Designing a minibinder for an ASCH domain-containing protein from Sphingomonadaceae

Target sequence: MMHPSVSALWQHYRQLHPDAPPGLPPVEHFCDNQAEADQCAQLVVQGIKQATSSALVAYRIAQEALPQAGHLVIITSWAGEAKAIIRTHTVTLCRFGDVSARFAWLEGEGDRSLASWRAAHRAFWTRTLAGTGQVVDDDLQVVCEMFDTVLIAPPA

Starting binder: MRARRLIIGSFTKRGGEVQPGAPIIEEVPPGRYLIISETRRRTLDVDDPEAFRRAVEAARALAEELGDDVPVYIVREGPAAQ

Folding the sequences together gives this model.
């Protein structure tokens, strides 16, 4: 069962944006564990996390289109409690080895440095892509997504 | 790091025997999960650990049905729509 805060936040967005699409947008958490997912959601709420990154191969395996400018997502905690709605404004594809220090800072995780970004994402994709045969090296294609936070859920 | 396309497990038949590609992530929240291969796609709602075990078994069964070296993935889509 979807947490009721998801529909509540979406209804609030639709009240503020009468031209919003009628259907619920994608609902997602970050990361592959509770502690990091909850931390990343809070970083979005705080305005620190303004970008996110994915391996292109994950979109291909799921047979899903890449996000585009205007794409909305409801961000939740690991448990599914709605925290924010984000709207994509920029999507770029680049090699893992070519991700910039500016993008790492916008993604807002860890100490926001490029070195920290590379270490954390190499570890993340090494474990999350392990069963795919994808090698996690500098040539890994990364979907770099920058977004605005357009609504924050009220505190609980 | 984005989790909407989080791959929690995979199965591939090798030498006629289905094997997991990596350890399956078992501590996942309730939600919608996708069992997918290059030719097959099915979504499942996972509300409890028993439903999760059935999803894993369904993915293994699909890998048994397919030919060698055709991977089947279990992918988290998000919270259950219910």

All structures and effects described here are computed rather than measured, with each outcome resting on a prediction model's assessment of the interface.

Step 1. Problem: The starting binder is the first parent, the design to beat. Its Met1 lies against target Cys31, Ala120, His121 and Phe124, Leu6 against target Asp32 and Thr128, and Tyr73 against target Ile61 and Thr132. What follows from arginine in place of Met1, alanine in place of Leu6 and phenylalanine in place of Tyr73? Solution: Predicted affinity is lower, so the parent stays. Arg1 forms salt bridges with target Glu36 and Glu109 but approaches target Arg127, while Ala6 loses target Asp32. Repulsion and lost packing may outweigh the new bridges.

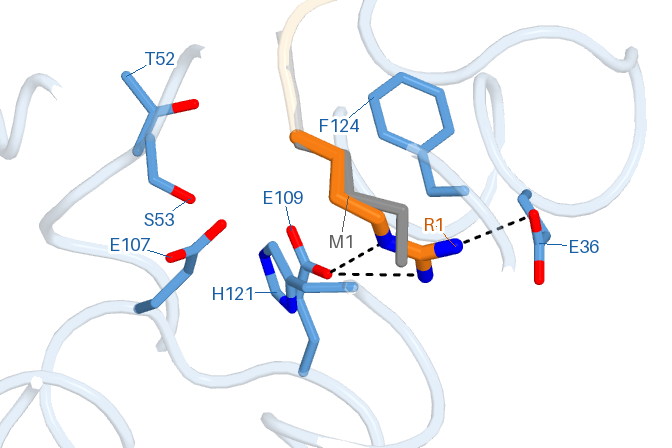
Arginine in place of Met1 near target Glu36, Glu109 and Phe124, with the old side chain gray, the new one orange and target residues blue. Throughout, dashed lines are the polar contacts of just the one model drawn; the text goes by what most predictions agree on, which may be fewer bonds.

Step 2. Problem: Binder Arg4 contacts target Pro26 and pairs with target Glu28, Ile7 meets target Ile61, and Ala81 grazes target Met2. What happens with tryptophan in place of Arg4, valine in place of Ile7 and aspartate in place of Ala81? Solution: The variant is a far poorer predicted binder. It cannot be placed reliably on the target, so blaming the loss of Arg4's charge is only a guess.

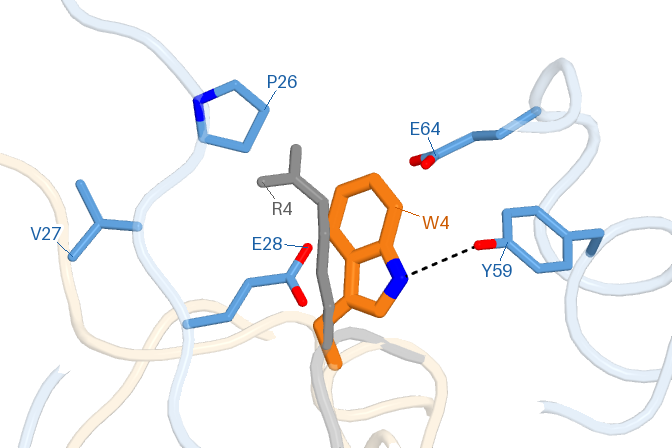
Tryptophan in place of Arg4, with target Pro26, Glu28 and Glu64.

Step 3. Problem: Binder Arg5 rests on target Ala58 and Tyr59 and pairs with target Glu64, Arg76 hydrogen-bonds to target His29, and Ala80 skims target Met1 and Met2. How does the binder fare with glutamine in place of Arg5, lysine in place of Arg76 and leucine in place of Ala80? Solution: It is predicted to bind more tightly and becomes the parent. Gln5 hydrogen-bonds to target Glu64 and adds target Ala62, Lys76 keeps the histidine bond, and Leu80 settles against target Met1. Binder Arg4 now pairs with that glutamate while binder Arg41 lets go, so a neutral residue 5 may allow a better arrangement of charges.

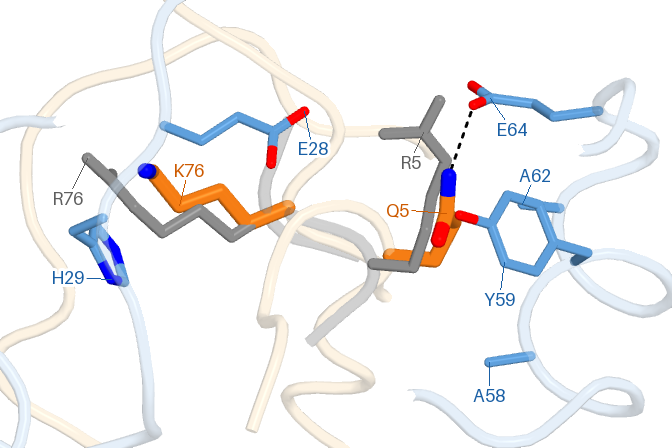
Glutamine in place of Arg5 and lysine in place of Arg76, with target His29, Ala62 and Glu64.

Step 4. Problem: Binder Arg4 bridges target Glu28 and Glu64, Gln5 contacts target Ala58, Tyr59, Ala62 and Glu64, and Pro29 meets target Trp78. What does lysine in place of all three do? Solution: Predicted affinity is much lower. Lys5 pairs with target Glu64 and Lys29 bonds to the backbone of target Trp78, but Lys4 makes neither salt bridge. Arginine's broad, forked tip may matter beyond its charge.

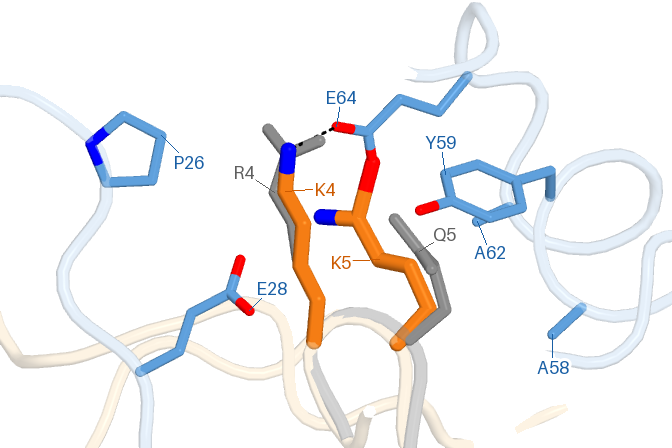
Lysine in place of Arg4 and Gln5, with target Glu28, Tyr59 and Glu64.

Step 5. Problem: Binder Gln5 and Lys76 hydrogen-bond to target Glu64 and His29 respectively, while binder Glu17 has no lasting contact. What about arginine in place of each? Solution: This design is predicted to bind more weakly. Arg5 regains its salt bridge but loses target Ala62, and Arg76 touches target His29 without a hydrogen bond. Since binder Leu80 remains, the other replacements of step 3 probably contributed, though Arg17 clouds the comparison.

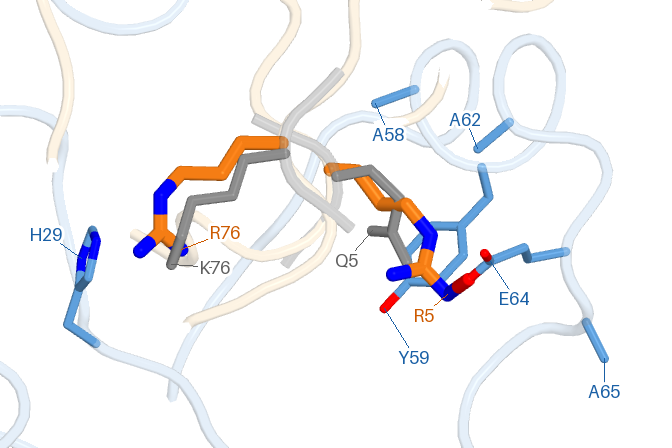
Arginine in place of Gln5 and Lys76, with target His29, Tyr59 and Glu64.

Step 6. Problem: Binder Gly21 brushes target Ala130 and Gly131, Arg32 has no regular partner, and Glu77 sits near the like-charged target Glu64. What results from tyrosine in place of Gly21, lysine in place of Arg32 and asparagine in place of Glu77? Solution: Predicted affinity is far lower. No dependable bound arrangement emerges, so contacts cannot explain why.

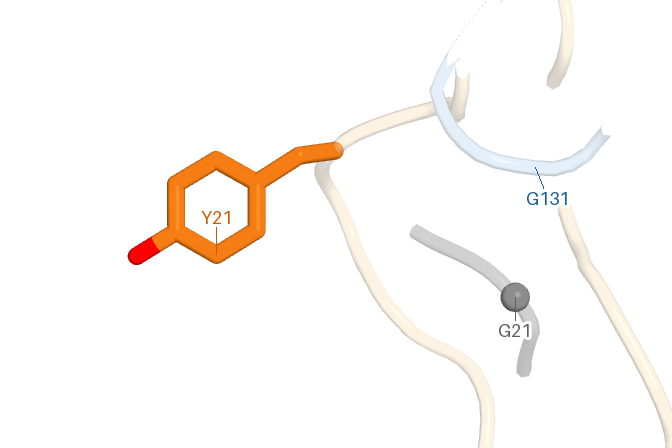
Tyrosine in place of Gly21, overlaid on the parent's pose, with target Gly131.

Step 7. Problem: Binder Arg4 bridges target Glu28 and Glu64, Ile7 meets target Ala58 and Ile61, and Glu27 grazes target Trp78. What comes of methionine in place of Arg4, tyrosine in place of Ile7 and aspartate in place of Glu27? Solution: The result is a much poorer predicted binder. Tyr7 reaches target Leu129, Gly131 and Thr132, but the binder shifts, both bridges vanish, and Gln5 leaves target Ala58 and Tyr59. The ring's added contacts apparently cannot compensate.

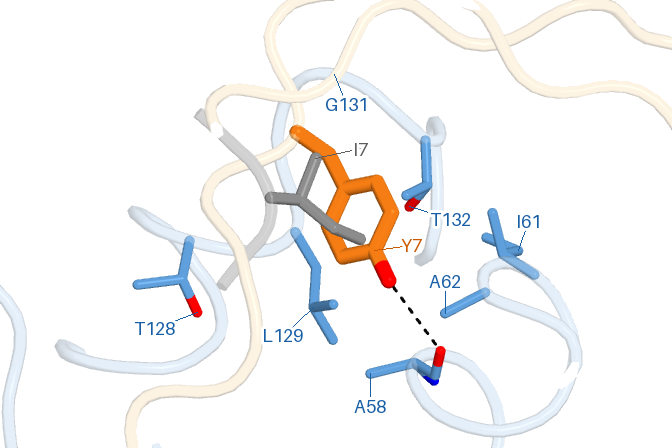
Tyrosine in place of Ile7, with target Ala58, Ile61, Leu129 and Thr132.

Step 8. Problem: Binder Ala22 touches target Ala130, Glu77 neighbors target Glu64, and Leu80 rests on target Met1. What is the effect of leucine in place of Ala22 and Glu77, with glutamate in place of Leu80? Solution: The variant is predicted to bind much more weakly. Both new leucines make only glancing contact, and Glu80 has no stable partner. Lost nonpolar packing at positions 22 and 80 is a plausible cause.

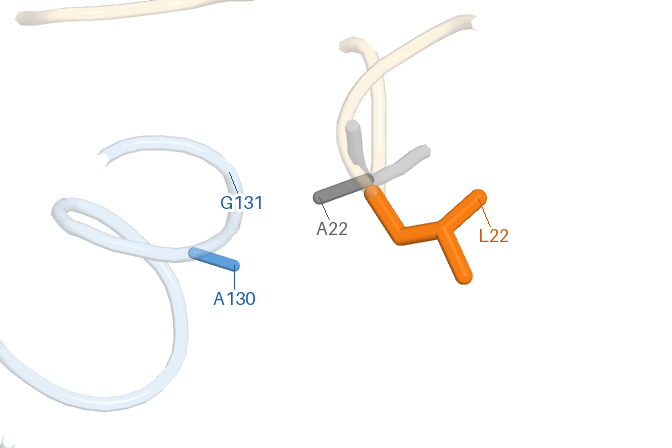
Leucine in place of Ala22, with target Ala130 and Gly131.

Step 9. Problem: Binder Met1 shares a backbone hydrogen bond with target Cys31, Arg2 bridges target Glu28 and Glu145, and Gly21 skims target Ala130 and Gly131. What happens with histidine in place of Met1, isoleucine in place of Arg2 and tyrosine in place of Gly21? Solution: Predicted affinity is lower. His1 bonds to target Glu109, Ile2 meets target Phe30 and Tyr21 meets target Gly131. These gains probably cannot offset losing Arg2's bridges and the backbone bonds to target Cys31 and Ser53.

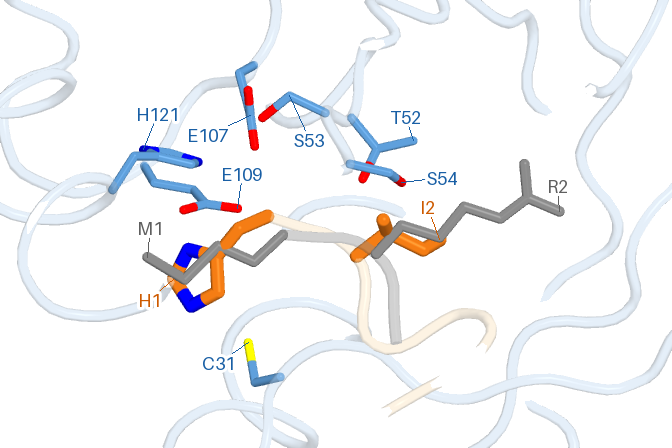
Histidine in place of Met1 and isoleucine in place of Arg2, with target Cys31, Ser53 and Glu109.

Step 10. Problem: Binder Val75 lightly contacts target Ile61 and Ala62, and Glu77 lies near target Glu64. What follows from isoleucine in place of Val75 and arginine in place of Glu77? Solution: Predicted affinity is higher, and both replacements enter the parent. Ile75 fits against target Ala62, and Arg77 forms a salt bridge with target Glu64. Turning repulsion into attraction and filling out a nonpolar contact could each help.

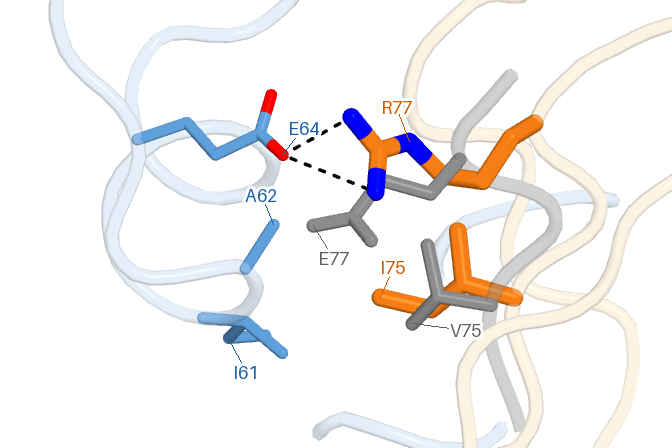
Isoleucine in place of Val75 and arginine in place of Glu77, with target Ile61, Ala62 and Glu64.

Step 11. Problem: Binder Ser10 hydrogen-bonds to the backbone of target Gly131, while binder Ile25 has no lasting contact. What about threonine in place of Ser10 and leucine in place of Ile25? Solution: Predicted affinity is essentially unchanged, and the parent stays. Thr10 keeps the bond, presumably because it retains a hydroxyl, and its extra packing brings no evident gain.

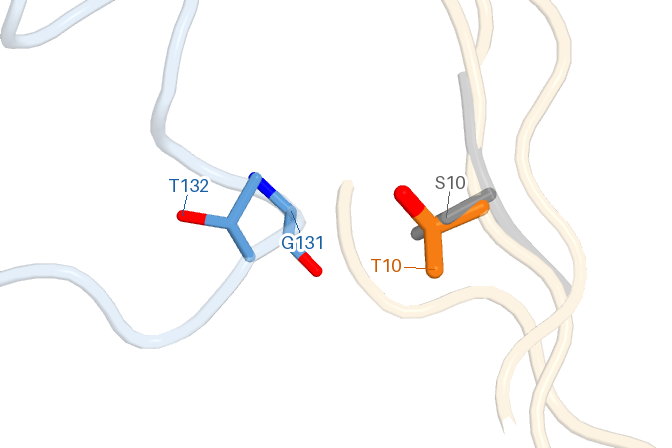
Threonine in place of Ser10, with target Gly131 and Thr132.

Step 12. Problem: Binder Ile25, Glu27 and Asp47 sit in loops without consistent target contact. How does the design fare with leucine in place of Ile25, asparagine in place of Glu27 and proline in place of Asp47? Solution: It is a better predicted binder and becomes the parent. Asn27 merely grazes target Trp78, so contacts do not explain the gain. Removing two negative charges might suit this acidic site, or proline might stiffen its loop.

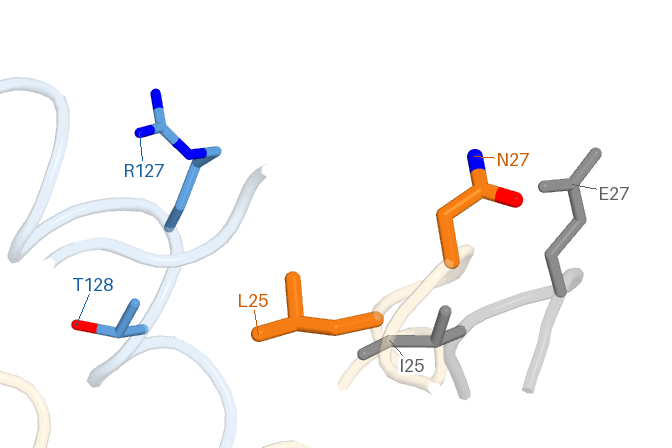
Leucine in place of Ile25 and asparagine in place of Glu27, with target Arg127 and Thr128.

Step 13. Problem: Binder Gln5, Ser10 and Lys76 hydrogen-bond to target Glu64, Gly131 and His29 respectively. What results from arginine in place of Gln5 and Lys76, with tyrosine in place of Ser10? Solution: Predicted affinity is far lower. Tyr10 and Arg76 keep their bonds, but Arg5 pairs with target Glu28 and Glu64 as binder Arg4 loses the latter. The adjacent arginines may compete here, and tyrosine's bulk may also cost something.

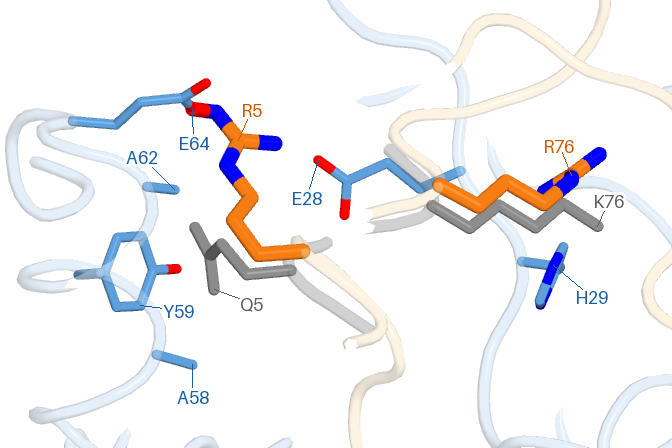
Arginine in place of Gln5 and Lys76, with target Glu28, His29 and Glu64.

Step 14. Problem: Binder Met1 nestles among target Cys31, Ala120, His121 and Phe124, Gln5 bonds to target Glu64, and Leu80 meets target Met1. What comes of threonine in place of Met1, phenylalanine in place of Gln5 and methionine in place of Leu80? Solution: The design is predicted to bind more weakly. Met80 keeps its contact, but the shorter Thr1 loses packing against target Cys31 and Ala120, and target Glu64 loses its bonds to binder positions 4 and 5. Either loss could be responsible.

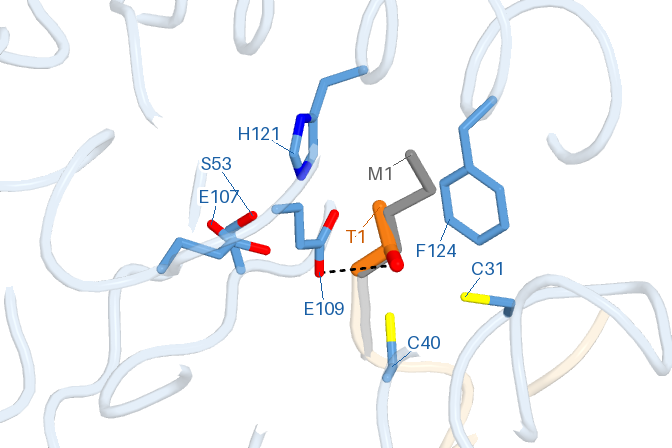
Threonine in place of binder Met1, with target Cys31, His121 and Phe124.

Step 15. Problem: Binder Arg2 bridges target Glu28 and Glu145, and Ile36 lies against target Ala62 and Gln63. What does methionine in place of both do? Solution: It gives a poorer predicted binder. Met36 keeps the same partners, while Met2 retains its backbone bonds and meets target Phe30 but cannot form salt bridges. As in step 9, nonpolar contact seems an inadequate substitute for charge.

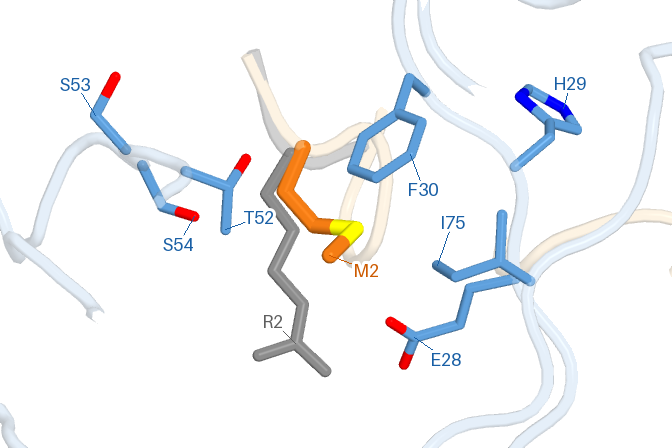
Methionine in place of Arg2, with target Glu28, Phe30 and Thr52.

Step 16. Problem: Binder Arg4 bridges target Glu28 and Glu64, Ile36 meets target Ala62 and Gln63, and Tyr73 meets target Ile61 and Thr132. What happens with leucine in place of Arg4, valine in place of Ile36 and histidine in place of Tyr73? Solution: The variant is predicted to bind far more weakly. His73 keeps its neighbors, Val36 trades target Ala62 for Ile61, and binder Ser10 loses its hydrogen bond. Leu4 makes neither salt bridge, probably a substantial part of the cost.

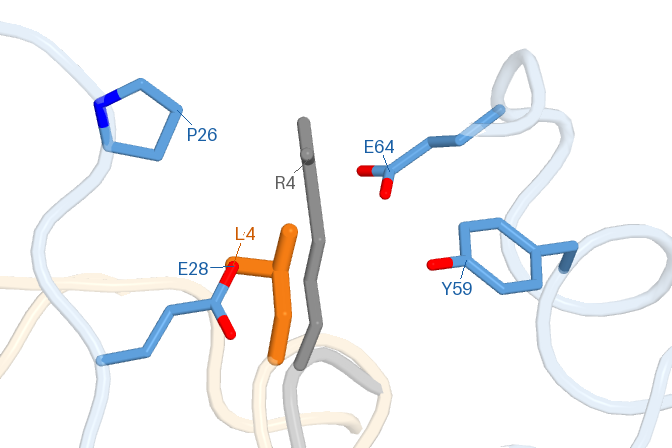
Leucine in place of Arg4, with target Glu28, Tyr59 and Glu64.

Step 17. Problem: Binder Ala22 touches target Ala130, Ile36 meets target Ala62 and Gln63, and Ser37 bonds through its backbone to that glutamine. What follows from leucine in place of Ala22, phenylalanine in place of Ile36 and glutamate in place of Ser37? Solution: Predicted affinity is much lower. Leu22 adds contact with target Gly131, but Phe36 and Glu37 largely disengage, and binder Leu34 leaves target Ala62. Bulk and negative charge may fit badly beside this patch.

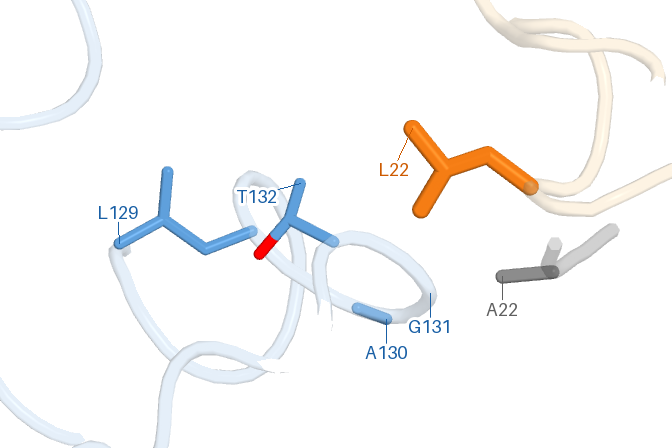
Leucine in place of Ala22, with target Leu129, Ala130 and Gly131.

Step 18. Problem: Binder Arg4 bridges target Glu28 and Glu64, Val28 brushes target Trp78, and Leu80 rests on target Met1. What about methionine in place of Arg4, threonine in place of Val28 and valine in place of Leu80? Solution: This is a poorer predicted binder. Thr28 changes little, Met4 touches target Glu28 without pairing, and Val80 scarcely reaches target Met1. Lost charge and shorter reach are the likely costs.

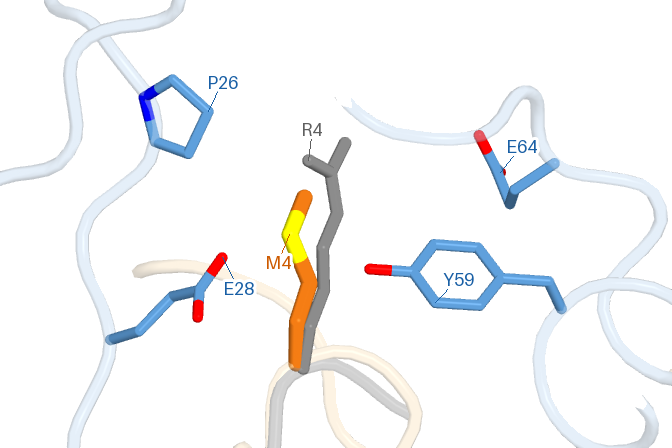
Methionine in place of Arg4, with target Glu28, Tyr59 and Glu64.

Step 19. Problem: On the binder's first strand, Leu6 meets target Asp32 and Thr128, and Ile7 meets target Ile61. What is the effect of phenylalanine in place of Leu6 and histidine in place of Ile7? Solution: The design is predicted to bind much more weakly. Phe6 trades target Thr128 for Trp78, His7 leaves target Ile61 to bond with the backbone of target Thr128, and binder Ser10 loses its hydrogen bond. Rings may seat this strand less well than aliphatic side chains.

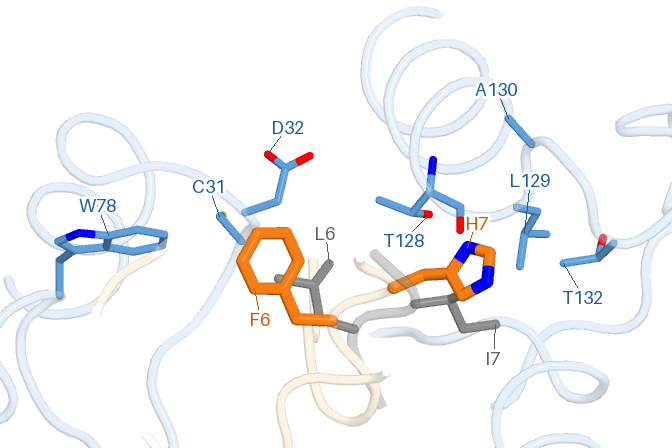
Phenylalanine in place of Leu6 and histidine in place of Ile7, with target Asp32, Trp78 and Thr128.

The best design is the parent from step 12, which also carries the replacements of steps 3 and 10. Its predicted affinity is far higher than the starting binder's, and its interface is modelled with confidence.

Final binder: MRARQLIIGSFTKRGGEVQPGAPILENVPPGRYLIISETRRRTLDVPDPEAFRRAVEAARALAEELGDDVPVYIIKRGPLAQ

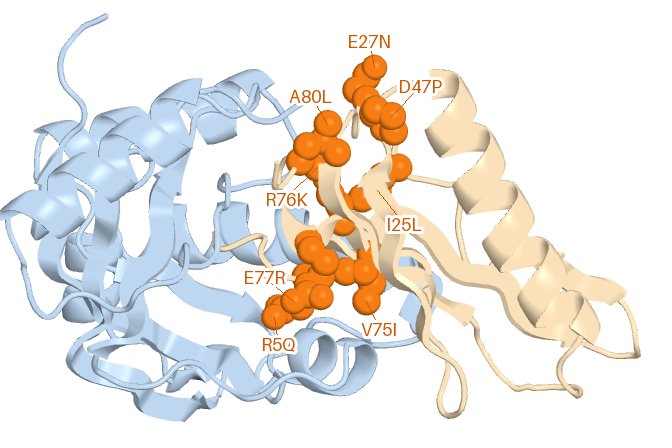
The final complex, with the target pale blue, the binder pale orange and side chains that differ from the start as orange spheres.

The predictions favor an interface anchored by the binder's first seven residues, although replacements came in groups and individual roles remain inferences. Methionine suits position 1, against target Cys31, Ala120, His121 and Phe124. Arginine suits positions 2 and 4, which together engage target Glu28, Glu145 and Glu64. Neutral glutamine is favored at 5, and aliphatic side chains at 6 and 7.

Around this anchor, the predictions favor a small hydroxyl side chain at binder position 10, alanine at 22, and branched nonpolar residues at 34, 36 and 75 around target Ala62. They also favor lysine at 76 for target His29, arginine at 77 for target Glu64, and leucine at 80 for target Met1. They disfavor designs that give up either anchoring arginine, place another positive charge at 5, put rings at 6, 7 or 36, or introduce glutamate at 37 or 80.